The target was the ribosome hibernation promoting factor from Mesoaciditogaceae, or possibly one domain of it.

Target sequence: MSNTKGEIKLKIQYKSRNVDISESMKEYLKKKVEKLERLIDDDSADLEMKFEKEHERTTVEATLRLRSIIVRSKETTKDFYVAIDSCVDTLEKRFKRFKDRYMTLKREKVQPVQPEIKDTEETDKVVKIKKFILSPIDVNEAILQMELLGHEFFVFRNAEDGQINVLYKREDGNYGLIIPQ

Starting minibinder sequence: GLEFAERLVELAQEEMKQVLEEYIEEISEINPELVEILKLLLPAFFAQLEDFLESFEEEYDEEEDEEEEEAEFAERLGRMFSNMMQYVEEIIQ

The predicted pose of the binder on its target:
Amino acid sequence: MSNTKGEIKLKIQYKSRNVDISESMKEYLKKKVEKLERLIDDDSADLEMKFEKEHERTTVEATLRLRSIIVRSKETTKDFYVAIDSCVDTLEKRFKRFKDRYMTLKREKVQPVQPEIKDTEETDKVVKIKKFILSPIDVNEAILQMELLGHEFFVFRNAEDGQINVLYKREDGNYGLIIPQ
Amino acid sequence: GLEFAERLVELAQEEMKQVLEEYIEEISEINPELVEILKLLLPAFFAQLEDFLESFEEEYDEEEDEEEEEAEFAERLGRMFSNMMQYVEEIIQ
């Protein structure tokens, strides 16, 4: 009858490529993230763990989602347990950094708000960004890509000068361009 | 009022500066191109916030409910901050 609610536990989703995730790895991860669980104040949080093996190299990527906030870490080592340790430690460090900044803004009556979840996959966005950094484009193409992705900022390599530029969208609907000096 | 909005923009700019500097320090030995990118995102964020502040100042009406105007400004500013944080996370991974 009694349903006592304790700390919110992370909902962990496991994904893998070229490796089977053992029960001992899952148990190790669950224990390792206990400290992170205690740091989370939100009523919902999802942790996605991706495990990939390529020959002797193992990669662990962690993505923590709290409402609209995404924090990530990625580690490549020869040993999955070392990769889990480093990955979770980095994730915790980055989350604490964000949490500290959030509490500062909240005291000054500035609160980060949760945006609506978009249909576009995070992987698709990252691939498109890296493509334009590797293959220079002009500003007009960058504007088009920024609008298609629904971003307010867009990093690209400008074909005209070969440098990394940043587009941003102005309040009046025009665009600003940040060029390195 | 207007001083409130100016202070919040300055706070958000300083907070983002600290966040990006910490990321840069973390990745400086690993990926120098990402460091260059993060260094450019900071002035882009500053420019966006200054444009937002200017727009607010042009439309500010002292006769309207000050608390409601300040709350709407702060909410949108927080959303802009969170959007940049999310974009930074997408880029570094």

All structures and changes in binding described here were computed, and none was checked by experiment.

## Mutant 1

With E26S/E33Q/E89P, the modelled interface deteriorated, and no reliable binding mode was found. Binder E26 (helix 1) had formed salt bridges with target R94 and R97, and E33 (helix 2) with target R157, while E89 (helix 3) only grazed the target. Lost charge pairs or a helix-disrupting proline could have been responsible.

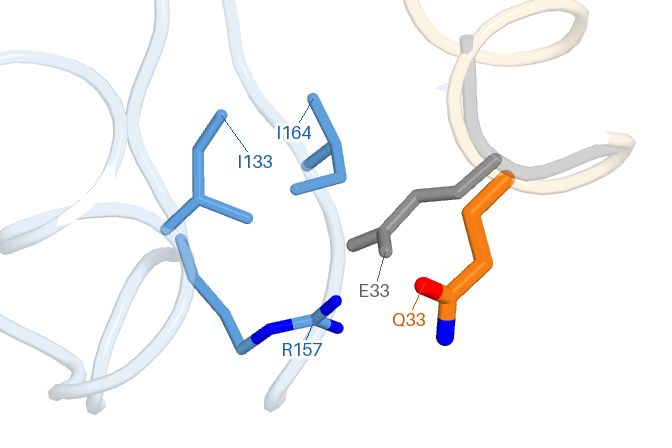
E33Q overlaid on the earlier pose near target I133, R157 and I164, with the old side chain gray, the new one orange and target residues blue. These views use one predicted model apiece and draw its polar contacts as dashes; the text counts only contacts that most of the models share.

## Mutant 2

D51N was inferior to the starting design by the score and could not be docked with confidence. Binder D51 (helix 2) had paired with target R170 and hydrogen-bonded to the backbone of E171, despite that residue's like charge. Losing the salt bridge may have mattered in this background.

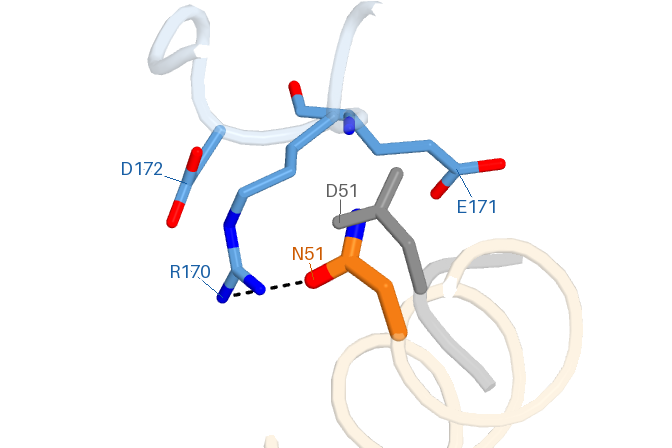
D51N beside target R170, E171 and D172.

## Mutant 3

The modelled interface deteriorated with D51F, leaving the binder's placement uncertain. Phenylalanine offers neither a charge for target R170 nor a side-chain hydrogen bond, and probably suited this polar site poorly.

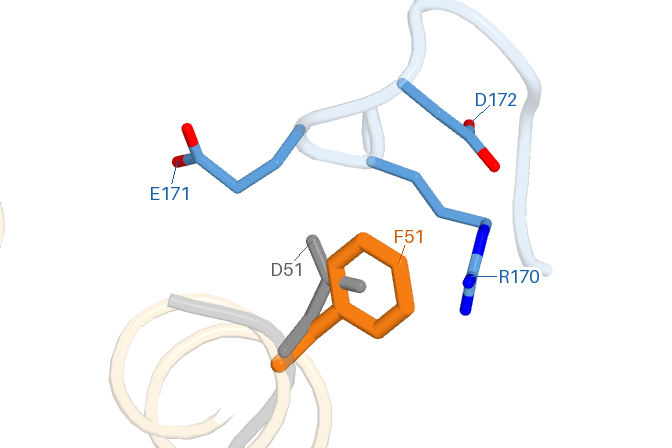
D51F overlaid on the earlier pose, with target R170, E171 and D172.

## Mutant 4

P43Q greatly improved the modelled interface and became the current lead. Both residues lay against target I178, but the pose shifted. Binder E33 and I37 reached target I164, and binder L41 reached V155, while helix 1 lost contacts with target R97, R101 and L105. Removing a proline from helix 2 may have let it settle better onto the target's hydrophobic strands.

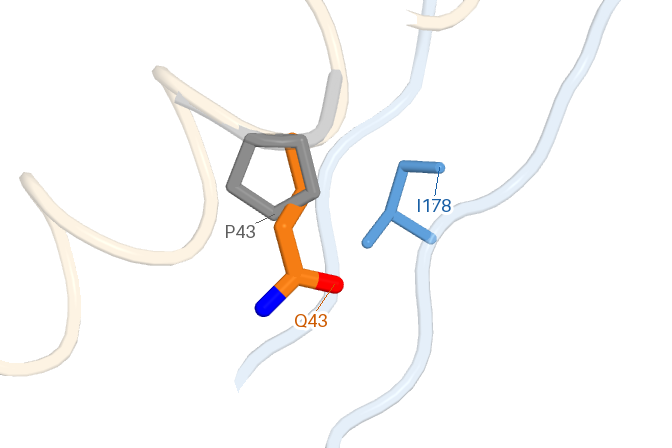
P43Q beside target I178, with the old binder overlaid on the new pose.

## Mutant 5

By the score, I91L was inferior to the current lead. The helix 3 side chain moved from target V155 to F132 as the pose shifted. Binder Q48 and R76 gained polar contacts with target E152, but D51 lost its hold on E171. The differently branched leucine may have seated the helix less well.

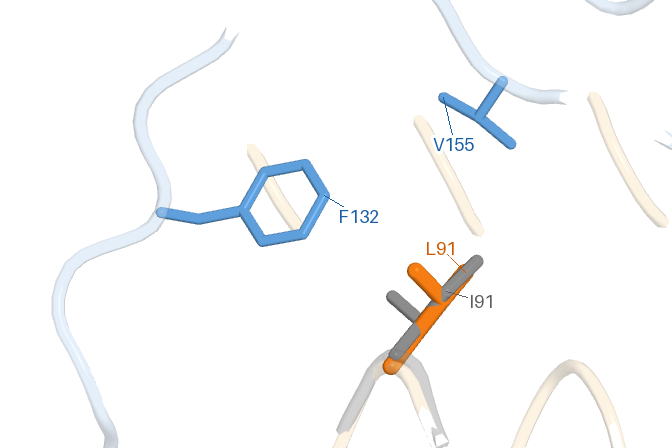
I91L near target F132 and V155, with the old binder overlaid on the new pose.

## Mutant 6

Q48N/D51N/I91F caused the modelled interface to deteriorate. In binder helix 2, the shorter N48 still touched target F153 and Y168 but lost the hydrogen bond to the K169 backbone. N51 exchanged the R170 salt bridge for a hydrogen bond and no longer reached E171. Binder F91, like the isoleucine, contacted target V155. The loss could not be assigned to one substitution.

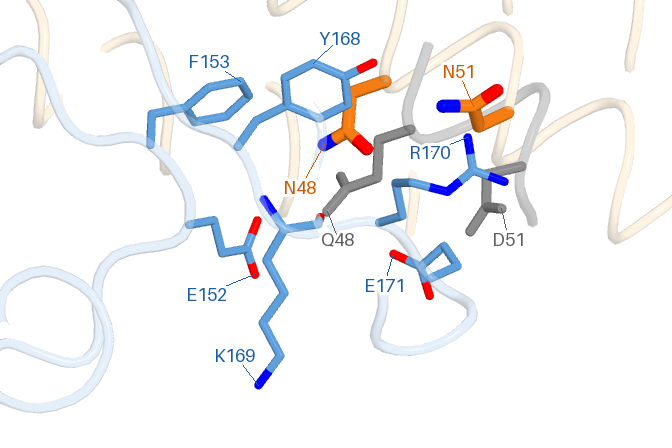
Q48N and D51N among target E152, F153 and Y168 to E171.

## Mutant 7

E33S/A44Q/F52Y was far inferior by the score and yielded no dependable complex. Binder A44 had sat against target F153, V166 and Y168, where a larger, polar glutamine would probably be crowded. S33 also gave up the charge that paired with target R157, and Y52 added a hydroxyl to a ring that had touched target E171. Any of these could have contributed.

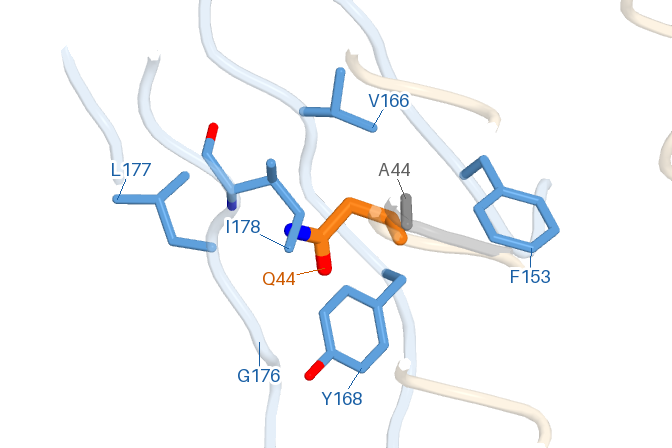
A44Q overlaid on the earlier pose, with target F153, V166, Y168 and I178.

## Mutant 8

The modelled interface deteriorated sharply with E33D/L41F/Q43R, and no convincing pose remained. All lay in binder helix 2. D33 shortened the reach toward target R157, F41 added bulk where leucine had fitted against V155 and V166, and R43 brought charge to the hydrophobic I178 contact. Their effects were not separated.

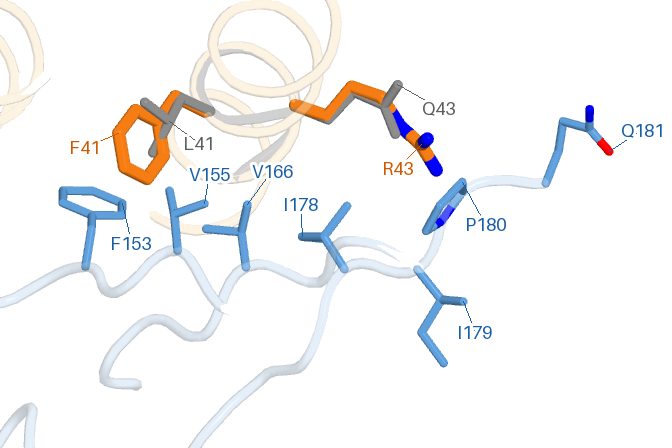
L41F and Q43R overlaid on the earlier pose, near target F153, V155, V166 and I178.

## Mutant 9

Y87F scored as inferior to the current lead. In binder helix 3, tyrosine had touched target H151 and F153 to V155 and hydrogen-bonded to the V155 backbone. Phenylalanine kept only the packing with F153 and V155, suggesting that the hydroxyl anchored the ring to this strand.

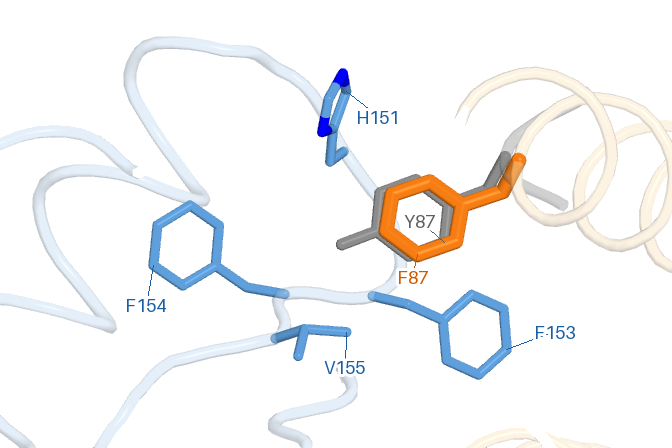
Y87F with target H151, F153, F154 and V155.

## Mutant 10

A large deterioration of the modelled interface followed L41V. Leucine had spanned target V155 and V166, whereas valine reached only V166. Binder E33 and I37 also lost target I164. The shorter side chain probably underfilled the hydrophobic patch, and new hydrogen bonds to target E152 and Y168 did not compensate.

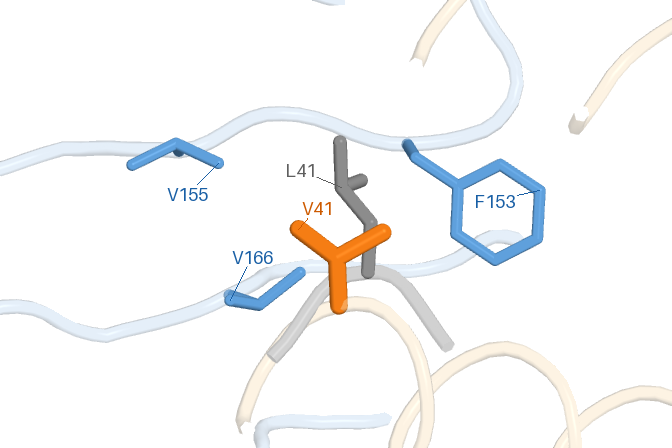
L41V with target F153, V155 and V166.

## Mutant 11

Q48N/D51N/M80K improved the modelled interface and was carried forward as the current lead. In binder helix 3, M80 had only brushed target E171, whereas K80 formed salt bridges with the acidic loop residues E152 and E171. Binder N48 and N51 preserved the hydrogen bonds to the target K169 and E171 backbones. N51 gave up the R170 salt bridge but also removed the like charge near E171, and binder F45 gained contact with target F153.

The same asparagines had fared worse alongside I91F, so K80 plausibly contributed, although it was never tested alone.

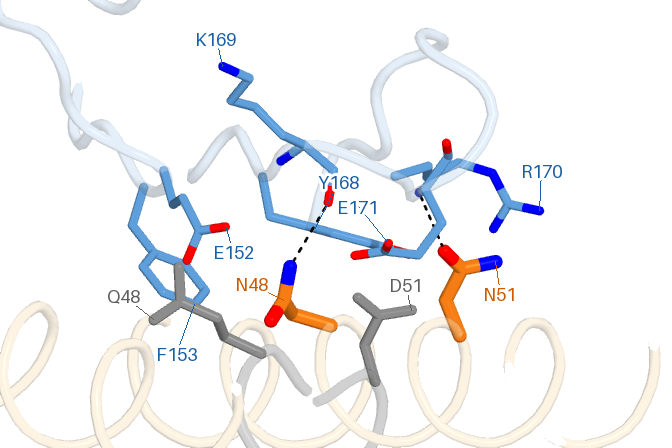
Q48N and D51N among target E152, F153 and Y168 to E171.

## Mutant 12

I91F on its own was inferior by the score. Binder I91 contacted target F132 in the current lead, and phenylalanine touched V155 as well. However, the pose shifted, separating binder E33 and I37 from target I164, and binder N48 from Y168. The larger ring apparently gained local contact at the expense of helix 2.

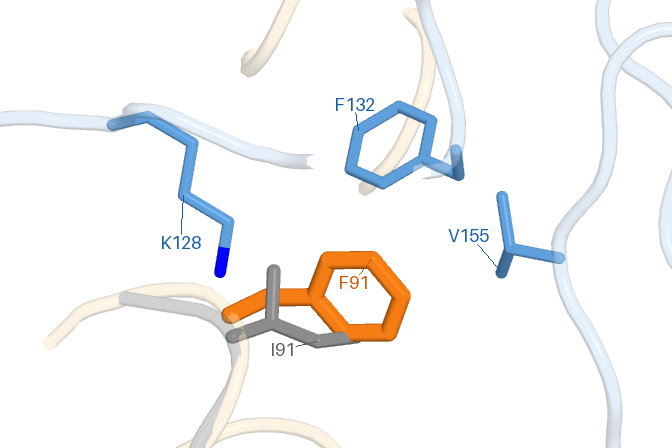
I91F near target K128, F132 and V155, with the old binder overlaid on the new pose.

## Mutant 13

With N31S/E90L/I91F, the modelled interface deteriorated. Binder loop position 31 had no consistent target contact before or after. L90 removed a like charge near target E61 but only skimmed I117 and H151. F91 again touched target F132 and V155, while helix 2 lost contacts with I164 and V166. The resemblance to I91F alone pointed to that substitution as a likely contributor.

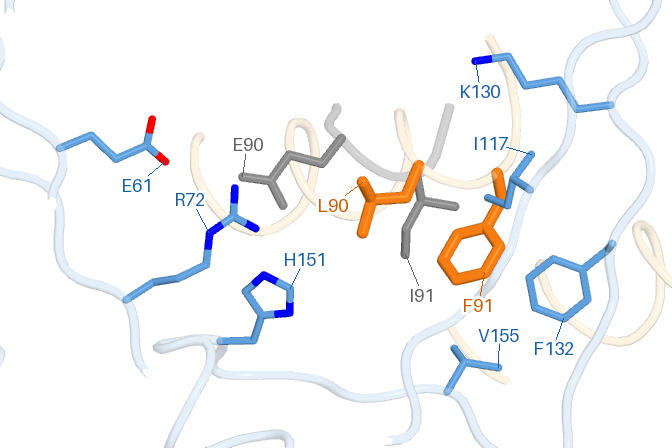
I91F and E90L near target E61, I117, F132, H151 and V155.

## Mutant 14

N51D/K80R/M84I proved far inferior by the score. Binder D51 regained the salt bridge with target R170 but lost the E171 backbone hydrogen bond, and R80 paired with E171 but not E152. Binder I84 (helix 3) contacted target F153 as methionine had, and the pose shifted. A poorer match to the acidic loops was one possible cause.

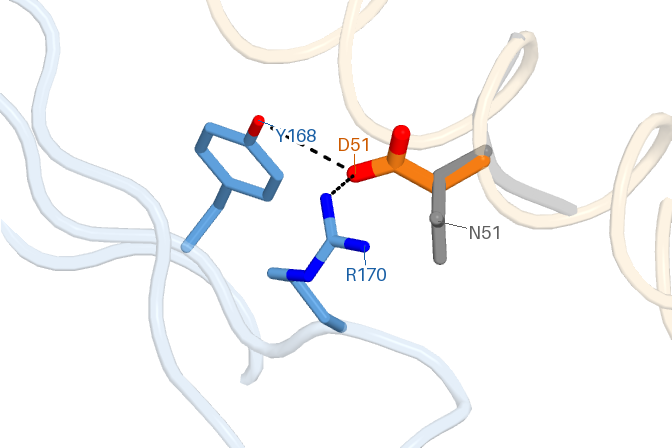
N51D near target Y168 and R170, with the old binder overlaid on the new pose.

## Mutant 15

R76E/M84Y/Q93K made the modelled interface deteriorate markedly. Charge reversal at binder position 76 (helix 3) abolished its salt bridge with target E171. Y84 still touched target F153, but binder F45 no longer did, perhaps displaced by the ring. The terminal K93, like glutamine, hardly reached target K130. Both the reversed charge and the added bulk were plausible causes.

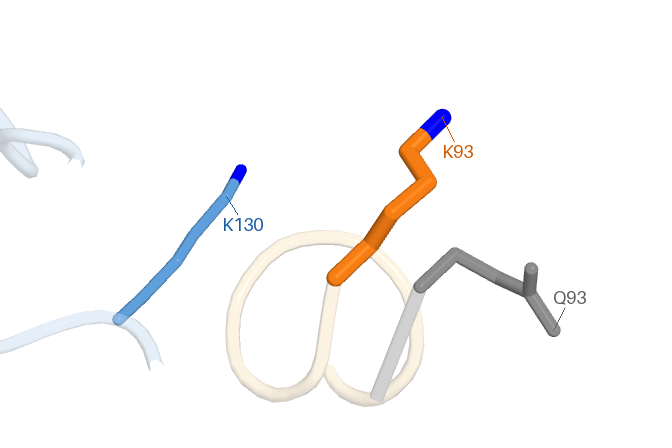
Q93K beside target K130.

## Final design and target preferences

The best design overall was mutant 11, which carried P43Q/Q48N/D51N/M80K. It was far superior to the starting design by the score, and its interface was predicted with confidence.

Final sequence: GLEFAERLVELAQEEMKQVLEEYIEEISEINPELVEILKLLLQAFFANLENFLESFEEEYDEEEDEEEEEAEFAERLGRKFSNMMQYVEEIIQ

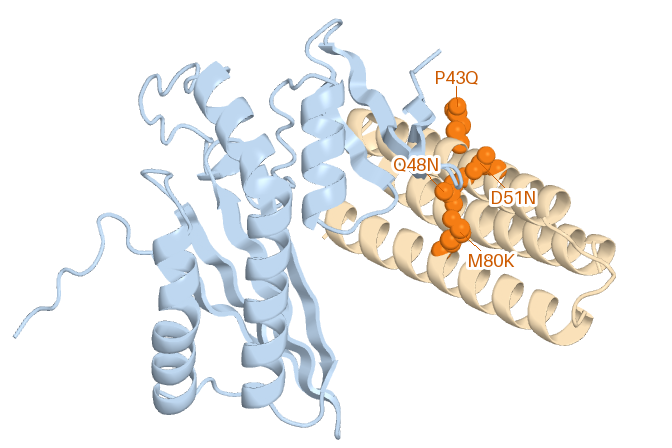
The final complex, with the target pale blue, the binder pale orange and side chains that differ from the start as orange spheres.

The predictions favored hydrophobic side chains of well-matched size over the target strands bearing F153, V155, I164, V166 and Y168. Binder I37, L40, L41, A44, F45 and M84 covered this surface. Single substitutions supported glutamine over proline at binder position 43, leucine over valine at 41, tyrosine over phenylalanine at 87, and isoleucine over leucine or phenylalanine at 91.

At the polar margin, the predictions favored basic binder residues, R76 and K80, facing target E152 and E171. The binder also retained E33 opposite target R157, and N48 and N51 bonded to the target backbone. These preferences rested mainly on combined substitutions, and N51 was favorable only in the final combination.

The predictions argued against a proline within helix 2, an aromatic ring at binder position 51 and loss of the Y87 hydroxyl. Less certainly, they also disfavored added bulk at binder positions 41, 44 and 84, and an acid at 76.